# A nanobody against bacterial hemoglobin, mutation by mutation

The target was bacterial hemoglobin: MLTERQISIVQSTWMQAAQQADAVAKLFYTRLFEIAPEVRPLFKGELEQQGRKLMAMLAVAVNGLPKLDQIVPAVQDLGRRHHEYGVEDEDYESVGEALLWTLEQGLGEAFTEEARDAWTLTYTTLADVMKAAAPSSAT

The starting nanobody, numbered sequentially, was: QVQLVESGGGLVRTGGSLRLSCAASGSDLRVNIFKWYRQAPGLQREWIATIYLFGNTNYASSVEGRFTGSRENEETVYLYLNNLEPEDTAVYYCEVRDLVRGENYWGQGTQVTVSS

Predicted structure:
Amino acid sequence: MLTERQISIVQSTWMQAAQQADAVAKLFYTRLFEIAPEVRPLFKGELEQQGRKLMAMLAVAVNGLPKLDQIVPAVQDLGRRHHEYGVEDEDYESVGEALLWTLEQGLGEAFTEEARDAWTLTYTTLADVMKAAAPSSAT
Amino acid sequence: QVQLVESGGGLVRTGGSLRLSCAASGSDLRVNIFKWYRQAPGLQREWIATIYLFGNTNYASSVEGRFTGSRENEETVYLYLNNLEPEDTAVYYCEVRDLVRGENYWGQGTQVTVSS
Repeated sequence: MLTERQISIVQSTWMQAAQQADAVAKLFYTRLFEIAPEVRPLFKGELEQQGRKLMAMLAVAVNGLPKLDQIVPAVQDLGRRHHEYGVEDEDYESVGEALLWTLEQGLGEAFTEEARDAWTLTYTTLADVMKAAAPSSAT
Repeated sequence: QVQLVESGGGLVRTGGSLRLSCAASGSDLRVNIFKWYRQAPGLQREWIATIYLFGNTNYASSVEGRFTGSRENEETVYLYLNNLEPEDTAVYYCEVRDLVRGENYWGQGTQVTVSS
């Protein structure tokens, strides 16, 4: 469960990252494809456009953290669409790792242990909602 | 090929100020971290500041409170040197790390001389 302090940390560090959205997206995809090259085919189209969509979705999620219940339906829909595209549960782990690494490179020492913990809990909370919304492929 | 050019050095009196620039050119270098170093005559090179991708800056204790780093854009950073003292006399170097390619590049340096 995210605390008010953790939400504040995530939102304030996100505001810094969002000022450099294209660079953040580029660095994120560079790292993601380095640690999980098998996910590269899931990203259709130009990476610049995909990066802007990613940053917009993160902005919605981060801004919605104080009232998480109000964004759950949108996060569930996002999870279903990712499953339709072929995203597997283990891919969410790679995405989380790439996101945290990107924030560290961008923020430096401002990405404290406390900020890392807050972002980890934020990401895993959202990822769990996304994974739970996806239909099981096993019958 | 990335080329780094430092500029803005010169001769200044004690208590004066300068703004150094570091500009990268010659390659698509959009995702990076810049660092400032200096080397006084007869001494080892000293790290003085790191400017991270989002513009956050760390400083060595020797310059904290007097020097301010800032990022203009992906290819250009500044170092504002305030309240300069004769011991700040050095060649100032910038280094850029290309985070996408994992490569580092150095400039040739710019001389700062602080007279009493």

All structures and effects on binding described here were predicted by computer, and none was measured.

## CDR2 and CDR1

N56I gave a poorer predicted binder than the starting design, which remained the reference for comparison. Asn56, in the binder's CDR2, had only grazed target Gln16, Gly106, Leu107 and Ala110. With isoleucine there, the nanobody could not be placed reliably, so the cause was unclear, though a branched, nonpolar side chain may suit this spot poorly.

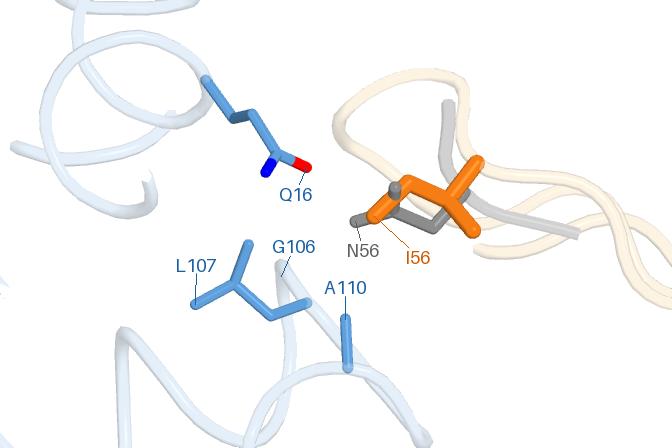
N56I beside target Gln16, Gly106, Leu107 and Ala110, with the old side chain gray, the new one orange and the target residues blue. Only one of the repeated predictions is pictured each time, with dashes for its possible hydrogen bonds; the text goes by what most predictions agree on, which may be fewer bonds.

R30N+I33T+F54M strengthened the modelled interaction and became the reference. The two CDR1 positions stayed peripheral, with 30 near target Ala23 and now Lys26, and 33 near target Gln105. In CDR2, Met54 kept the phenylalanine's contacts with target Gln16, Ala17, Gly106 and Leu107 and its backbone hydrogen bond to Gly106, but traded Gln20 and Val24 for Leu103. Binder Leu53 also settled against target Gly106. Flexible methionine may fit between these helices better than a rigid ring, but no single mutation could be credited.

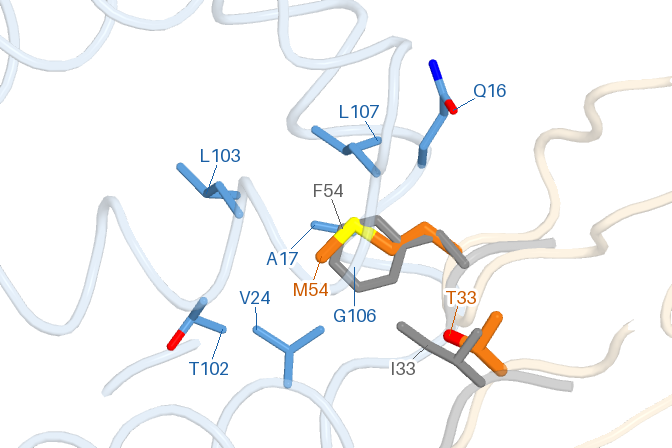
F54M and I33T with target Gln16, Ala17, Val24, Leu103, Gly106 and Leu107.

N30S left computed binding about level and was not kept. Like asparagine, serine only brushed target Ala23 and Lys26. Binder Asp28 gained a salt bridge to target Lys26 without net benefit, perhaps because water competes well for charges at an interface's rim.

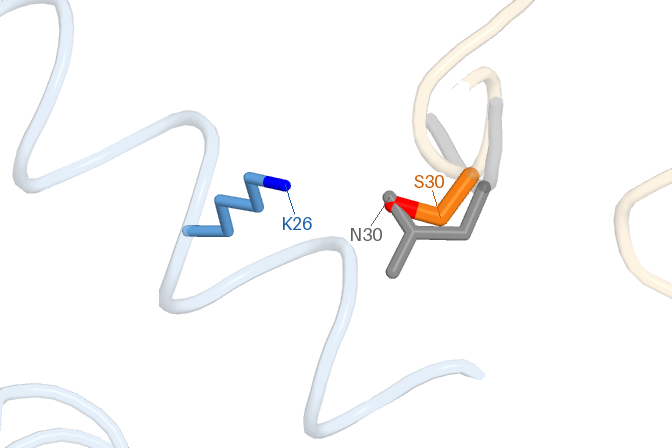
N30S beside target Lys26.

## CDR3 and the helix bearing target Lys26

L99I+V100G+G102R was far inferior by the score. In the reference, binder Leu99 rested on target Leu27 and binder Val100 on target Lys26, while binder Gly102 had no consistent partner. The variant had no dependable placement. Disturbing two nonpolar contacts was a plausible cause, although the bulky new arginine could also have contributed.

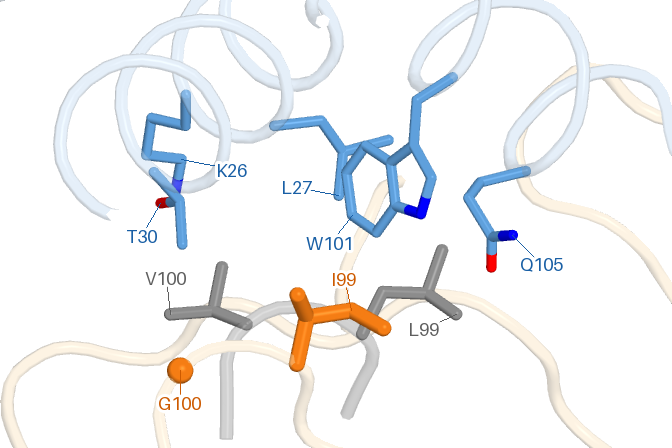
L99I and V100G with target Lys26, Leu27, Thr30, Trp101 and Gln105.

## Around target Gln105 to Glu109

Y52Q+L53Y+N56I sent computed binding sharply down. These CDR2 residues had held one short stretch of the target: Tyr52 lay against its Leu107 and Gly108, Leu53 spanned from its Gly106 to Ala23, and Asn56 by now hydrogen-bonded to its Leu107 backbone. Isoleucine cannot make that side-chain bond, but with three mutations and an uncertain complex, the loss could not be apportioned.

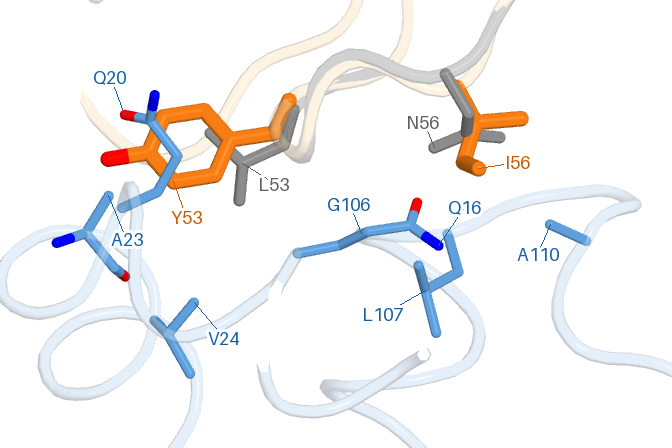
N56I and L53Y laid onto the reference pose, with target Gln16, Gln20, Ala23, Val24, Gly106, Leu107 and Ala110.

T33S made a much poorer predicted binder. Thr33 in CDR1 had only skimmed target Gln105, yet removing its methyl group left the binding mode unresolved. The contacts did not explain so large an effect; threonine may have helped support the binder's own loops.

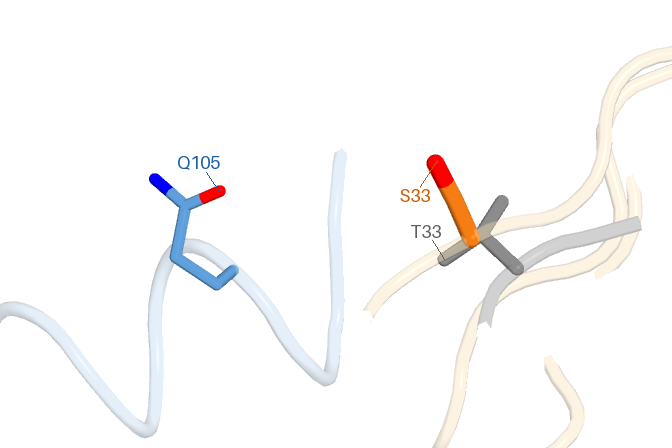
T33S beside target Gln105.

With L53G, the modelled interaction became much weaker. Binder Leu53 had bridged target Ala23 and Gly106, and no trustworthy complex emerged without it. Glycine probably left that space empty and may also have loosened CDR2.

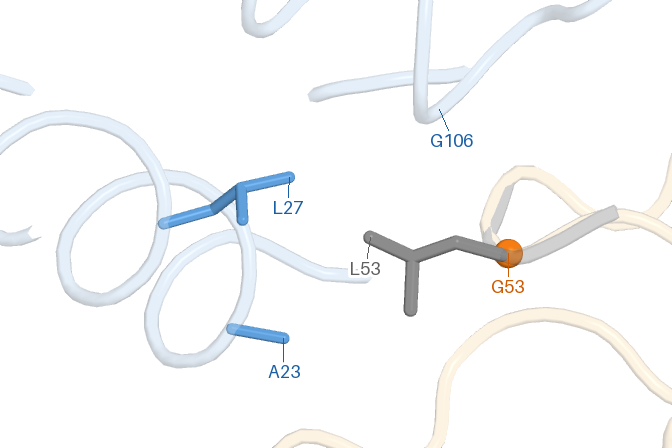
L53G laid onto the reference pose, with target Ala23, Leu27 and Gly106.

M54I+N56K+N58R was also far inferior by the score. Binder Met54 had nestled among target residues including Ala17, Leu103 and Leu107, while binder Asn56 and Asn58 hydrogen-bonded to the target's Leu107 backbone and Glu109, respectively. Arginine could in principle pair with that glutamate, but the prediction was too uncertain to show any contacts. Branching at 54, or two long cationic chains nearby, may have spoiled the fit.

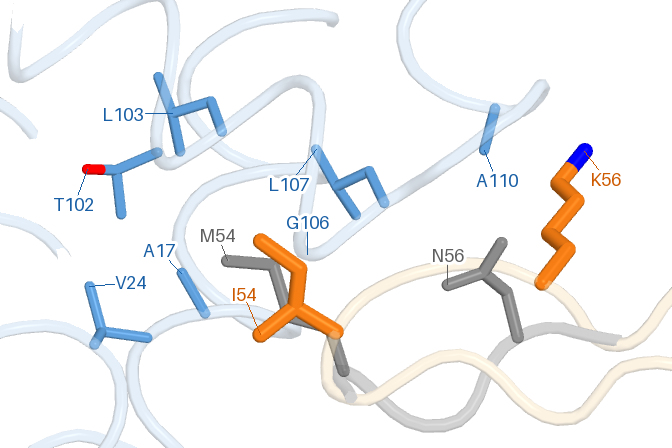
M54I and N56K laid onto the reference pose, with target Ala17, Val24, Leu103, Gly106, Leu107 and Ala110.

## The flank at target Lys26 and Leu27

D28N made no appreciable difference to computed binding, so the reference stood. Both side chains at this CDR1 position made only glancing contact with target Lys26, suggesting that the negative charge contributed little.

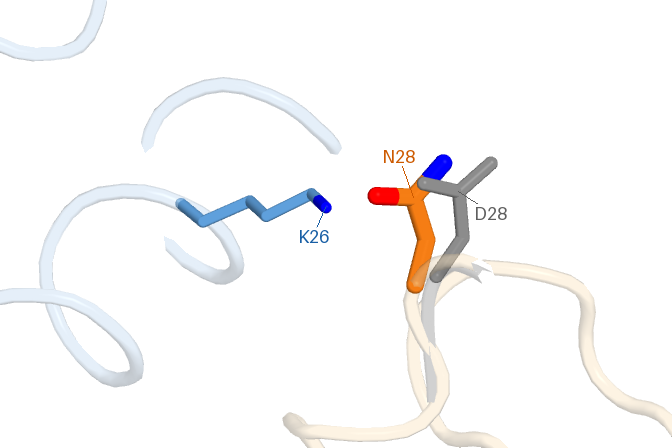
D28N beside target Lys26.

L99P weakened the modelled interaction. Where binder Leu99 had covered target Leu27, proline met target Trp101 and Gln105, and the interface shifted. Binder Asn32 gained a hydrogen bond to the target's Gln105 backbone, while binder Glu74 and Val100 reached target Ala23 and Thr30, respectively. However, binder Val31 left target Ala23 and Leu27, and binder Leu53 also left Ala23. The new contacts apparently did not repay the lost nonpolar packing.

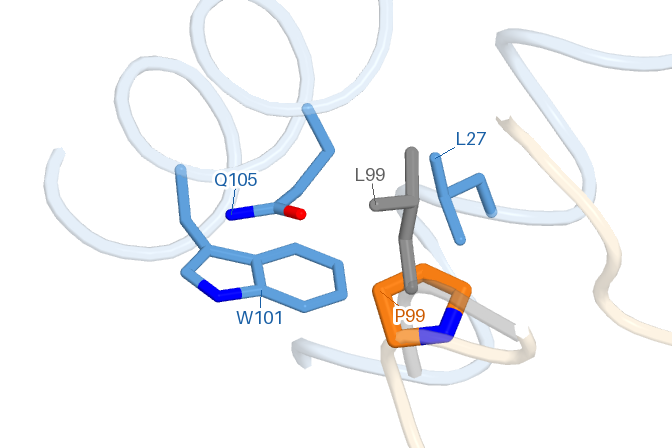
L99P with target Leu27, Trp101 and Gln105, the old binder laid onto the new pose.

## CDR2 between the target helices

L53Y gave a far better predicted binder and became the reference. Tyr53 kept leucine's contacts with target Ala23 and Gly106, added Leu27 and Gln105, and hydrogen-bonded to the target's Thr102 backbone. The ring probably filled the gap between the helices while its hydroxyl anchored it.

Nearby, binder Asn30 and Asn56 gained hydrogen bonds to target Lys26 and Gln16, respectively. Binder Tyr52 moved from target Leu107 to Gly106, and binder Met54 lost its backbone hydrogen bond. The same mutation had been part of Y52Q+L53Y+N56I, so its companions were the likely source of that loss.

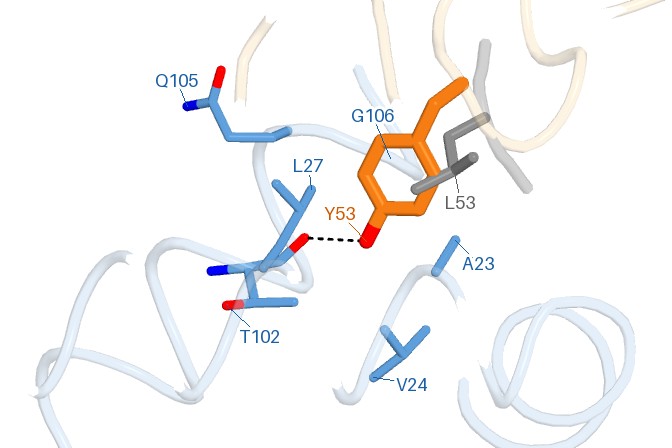
L53Y among target Ala23, Val24, Leu27, Thr102, Gln105 and Gly106.

Y52F lowered computed binding steeply. Binder Tyr52 had lain along target Gln105, Gly106 and Gly108, and the phenylalanine variant could not be positioned with confidence. Only a hydroxyl was removed, and it had shown no hydrogen bond to the target, so the contacts left this result unexplained.

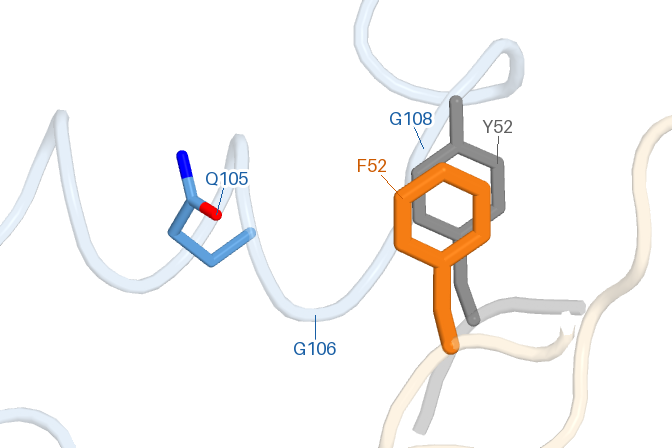
Y52F beside target Gln105, Gly106 and Gly108.

Y53D was far inferior by the score and yielded no reliable complex. Aspartate was probably too short to span target Ala23, Leu27, Gln105 and Gly106 or to reach the Thr102 backbone as tyrosine had. It would also bring a charge onto a partly nonpolar surface.

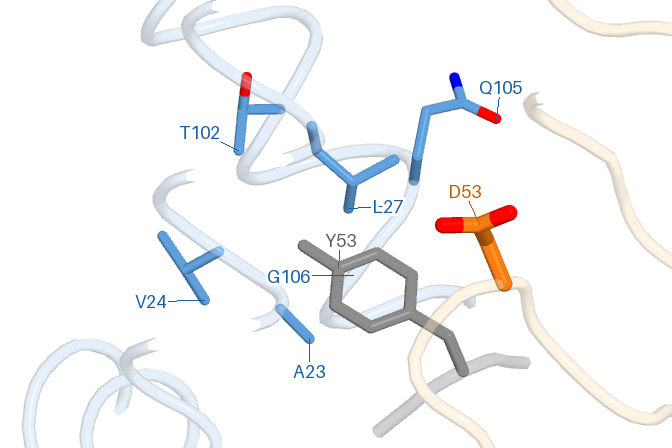
Y53D among target Ala23, Val24, Leu27, Thr102, Gln105 and Gly106.

N30Y+Y52E+Y53L made the modelled interaction much weaker. Binder Tyr30 leaned on target Lys26 without asparagine's hydrogen bond, and binder Glu52 exchanged target Gln105 and Gly106 for Leu107. Binder Leu53 retained only target Ala23 and Gly106. Binder Met54 picked up target Val24 and Leu103 and recovered its backbone bond to Gly106, evidently without compensating. Undoing L53Y probably mattered, though the other mutations may have shared the cost.

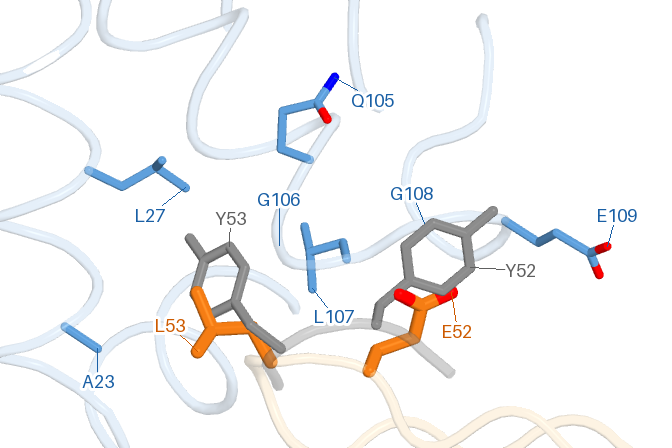
Y53L and Y52E with target Ala23, Leu27 and Gln105 through Glu109.

## The edges at target Lys26 and Glu109

V100A produced a much poorer predicted binder. Valine in CDR3 had pressed against target Lys26, whereas alanine merely grazed target Thr30 and Glu34. Binder Val31 slid from target Ala23 to Lys26 and Thr30, binder Asn30 lost its hydrogen bond, and binder Tyr52 left target Gly106, although binder Met54 gained target Val24. Valine's bulk may have kept the wider interface in register.

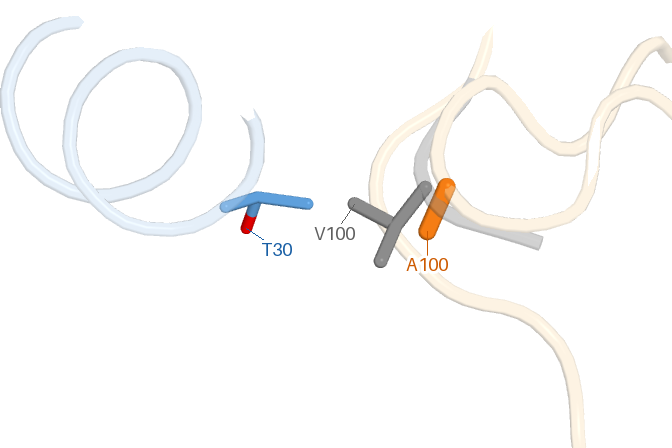
V100A near target Thr30, the old binder laid onto the new pose.

N58G raised computed binding, and this variant became the reference. By this stage Asn58 in CDR2 sat against target Glu109 without its earlier hydrogen bond, and glycine made only faint contact there. No new contact explained the gain. Removing a poorly satisfied polar group, or freeing the backbone, may have helped.

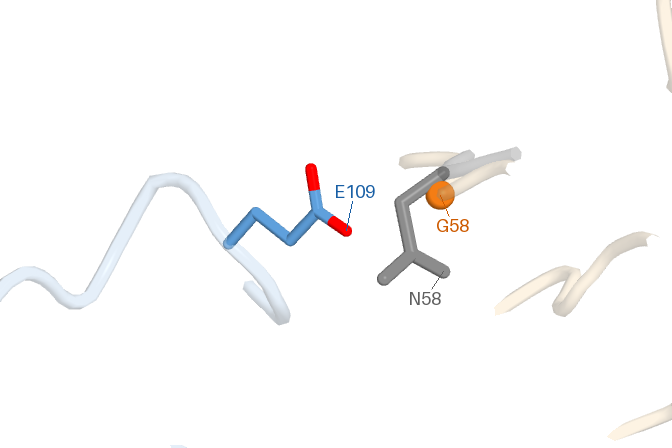
N58G beside target Glu109.

N30P greatly weakened the modelled interaction. Asn30 in CDR1 had hydrogen-bonded to target Lys26, whereas proline made no lasting contact. Binder Val31 gained target Leu27, and binder Met54 lost target Gln16. Serine had been tolerated here before that hydrogen bond formed, so the cost could reflect the lost bond, proline's constraint on the loop, or both.

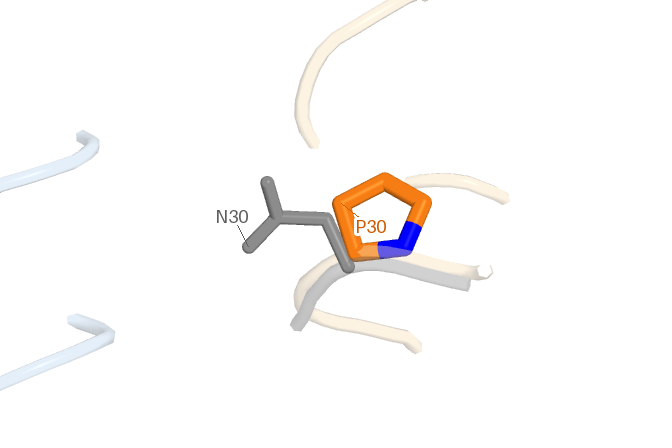
N30P, the old binder laid onto the new pose, with no target residue close enough to draw.

## The interface as a whole

The best design carried R30N+I33T+L53Y+F54M+N58G and was a far better predicted binder than the start, with a confidently modelled interface.

Its sequence was: QVQLVESGGGLVRTGGSLRLSCAASGSDLNVNTFKWYRQAPGLQREWIATIYYMGNTGYASSVEGRFTGSRENEETVYLYLNNLEPEDTAVYYCEVRDLVRGENYWGQGTQVTVSS

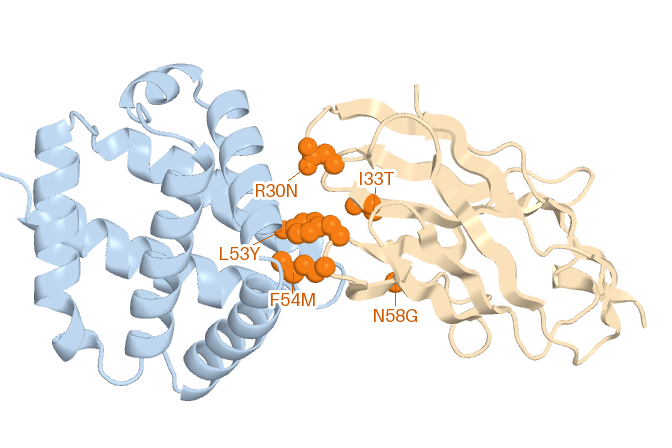
The final complex, with the target pale blue, the binder pale orange and the side chains that differ from the start as orange spheres.

The predictions favored an interface carried by CDR2. The clearest preference was tyrosine at binder position 53, linking target Ala23 and Leu27 to Gln105 and Gly106 while bonding to the Thr102 backbone. Binder position 52 favored tyrosine even over phenylalanine. Binder Met54 supplied flexible nonpolar packing around target Ala17 and Leu107, though it was never tested alone, and binder Asn56 supplied hydrogen bonds to target Gln16 and the Leu107 backbone. At binder position 58, glycine was preferred to asparagine.

On the flank, the predictions favored nonpolar binder residues, Val31, Leu99 and Val100, against target Ala23, Leu27 and Lys26, respectively. They also favored a small polar side chain at binder position 30 near that lysine, and threonine over serine at 33. The binder changes to avoid were proline at 30 or 99, a smaller side chain at 53 or 100, a negative charge at 53, and isoleucine at 56.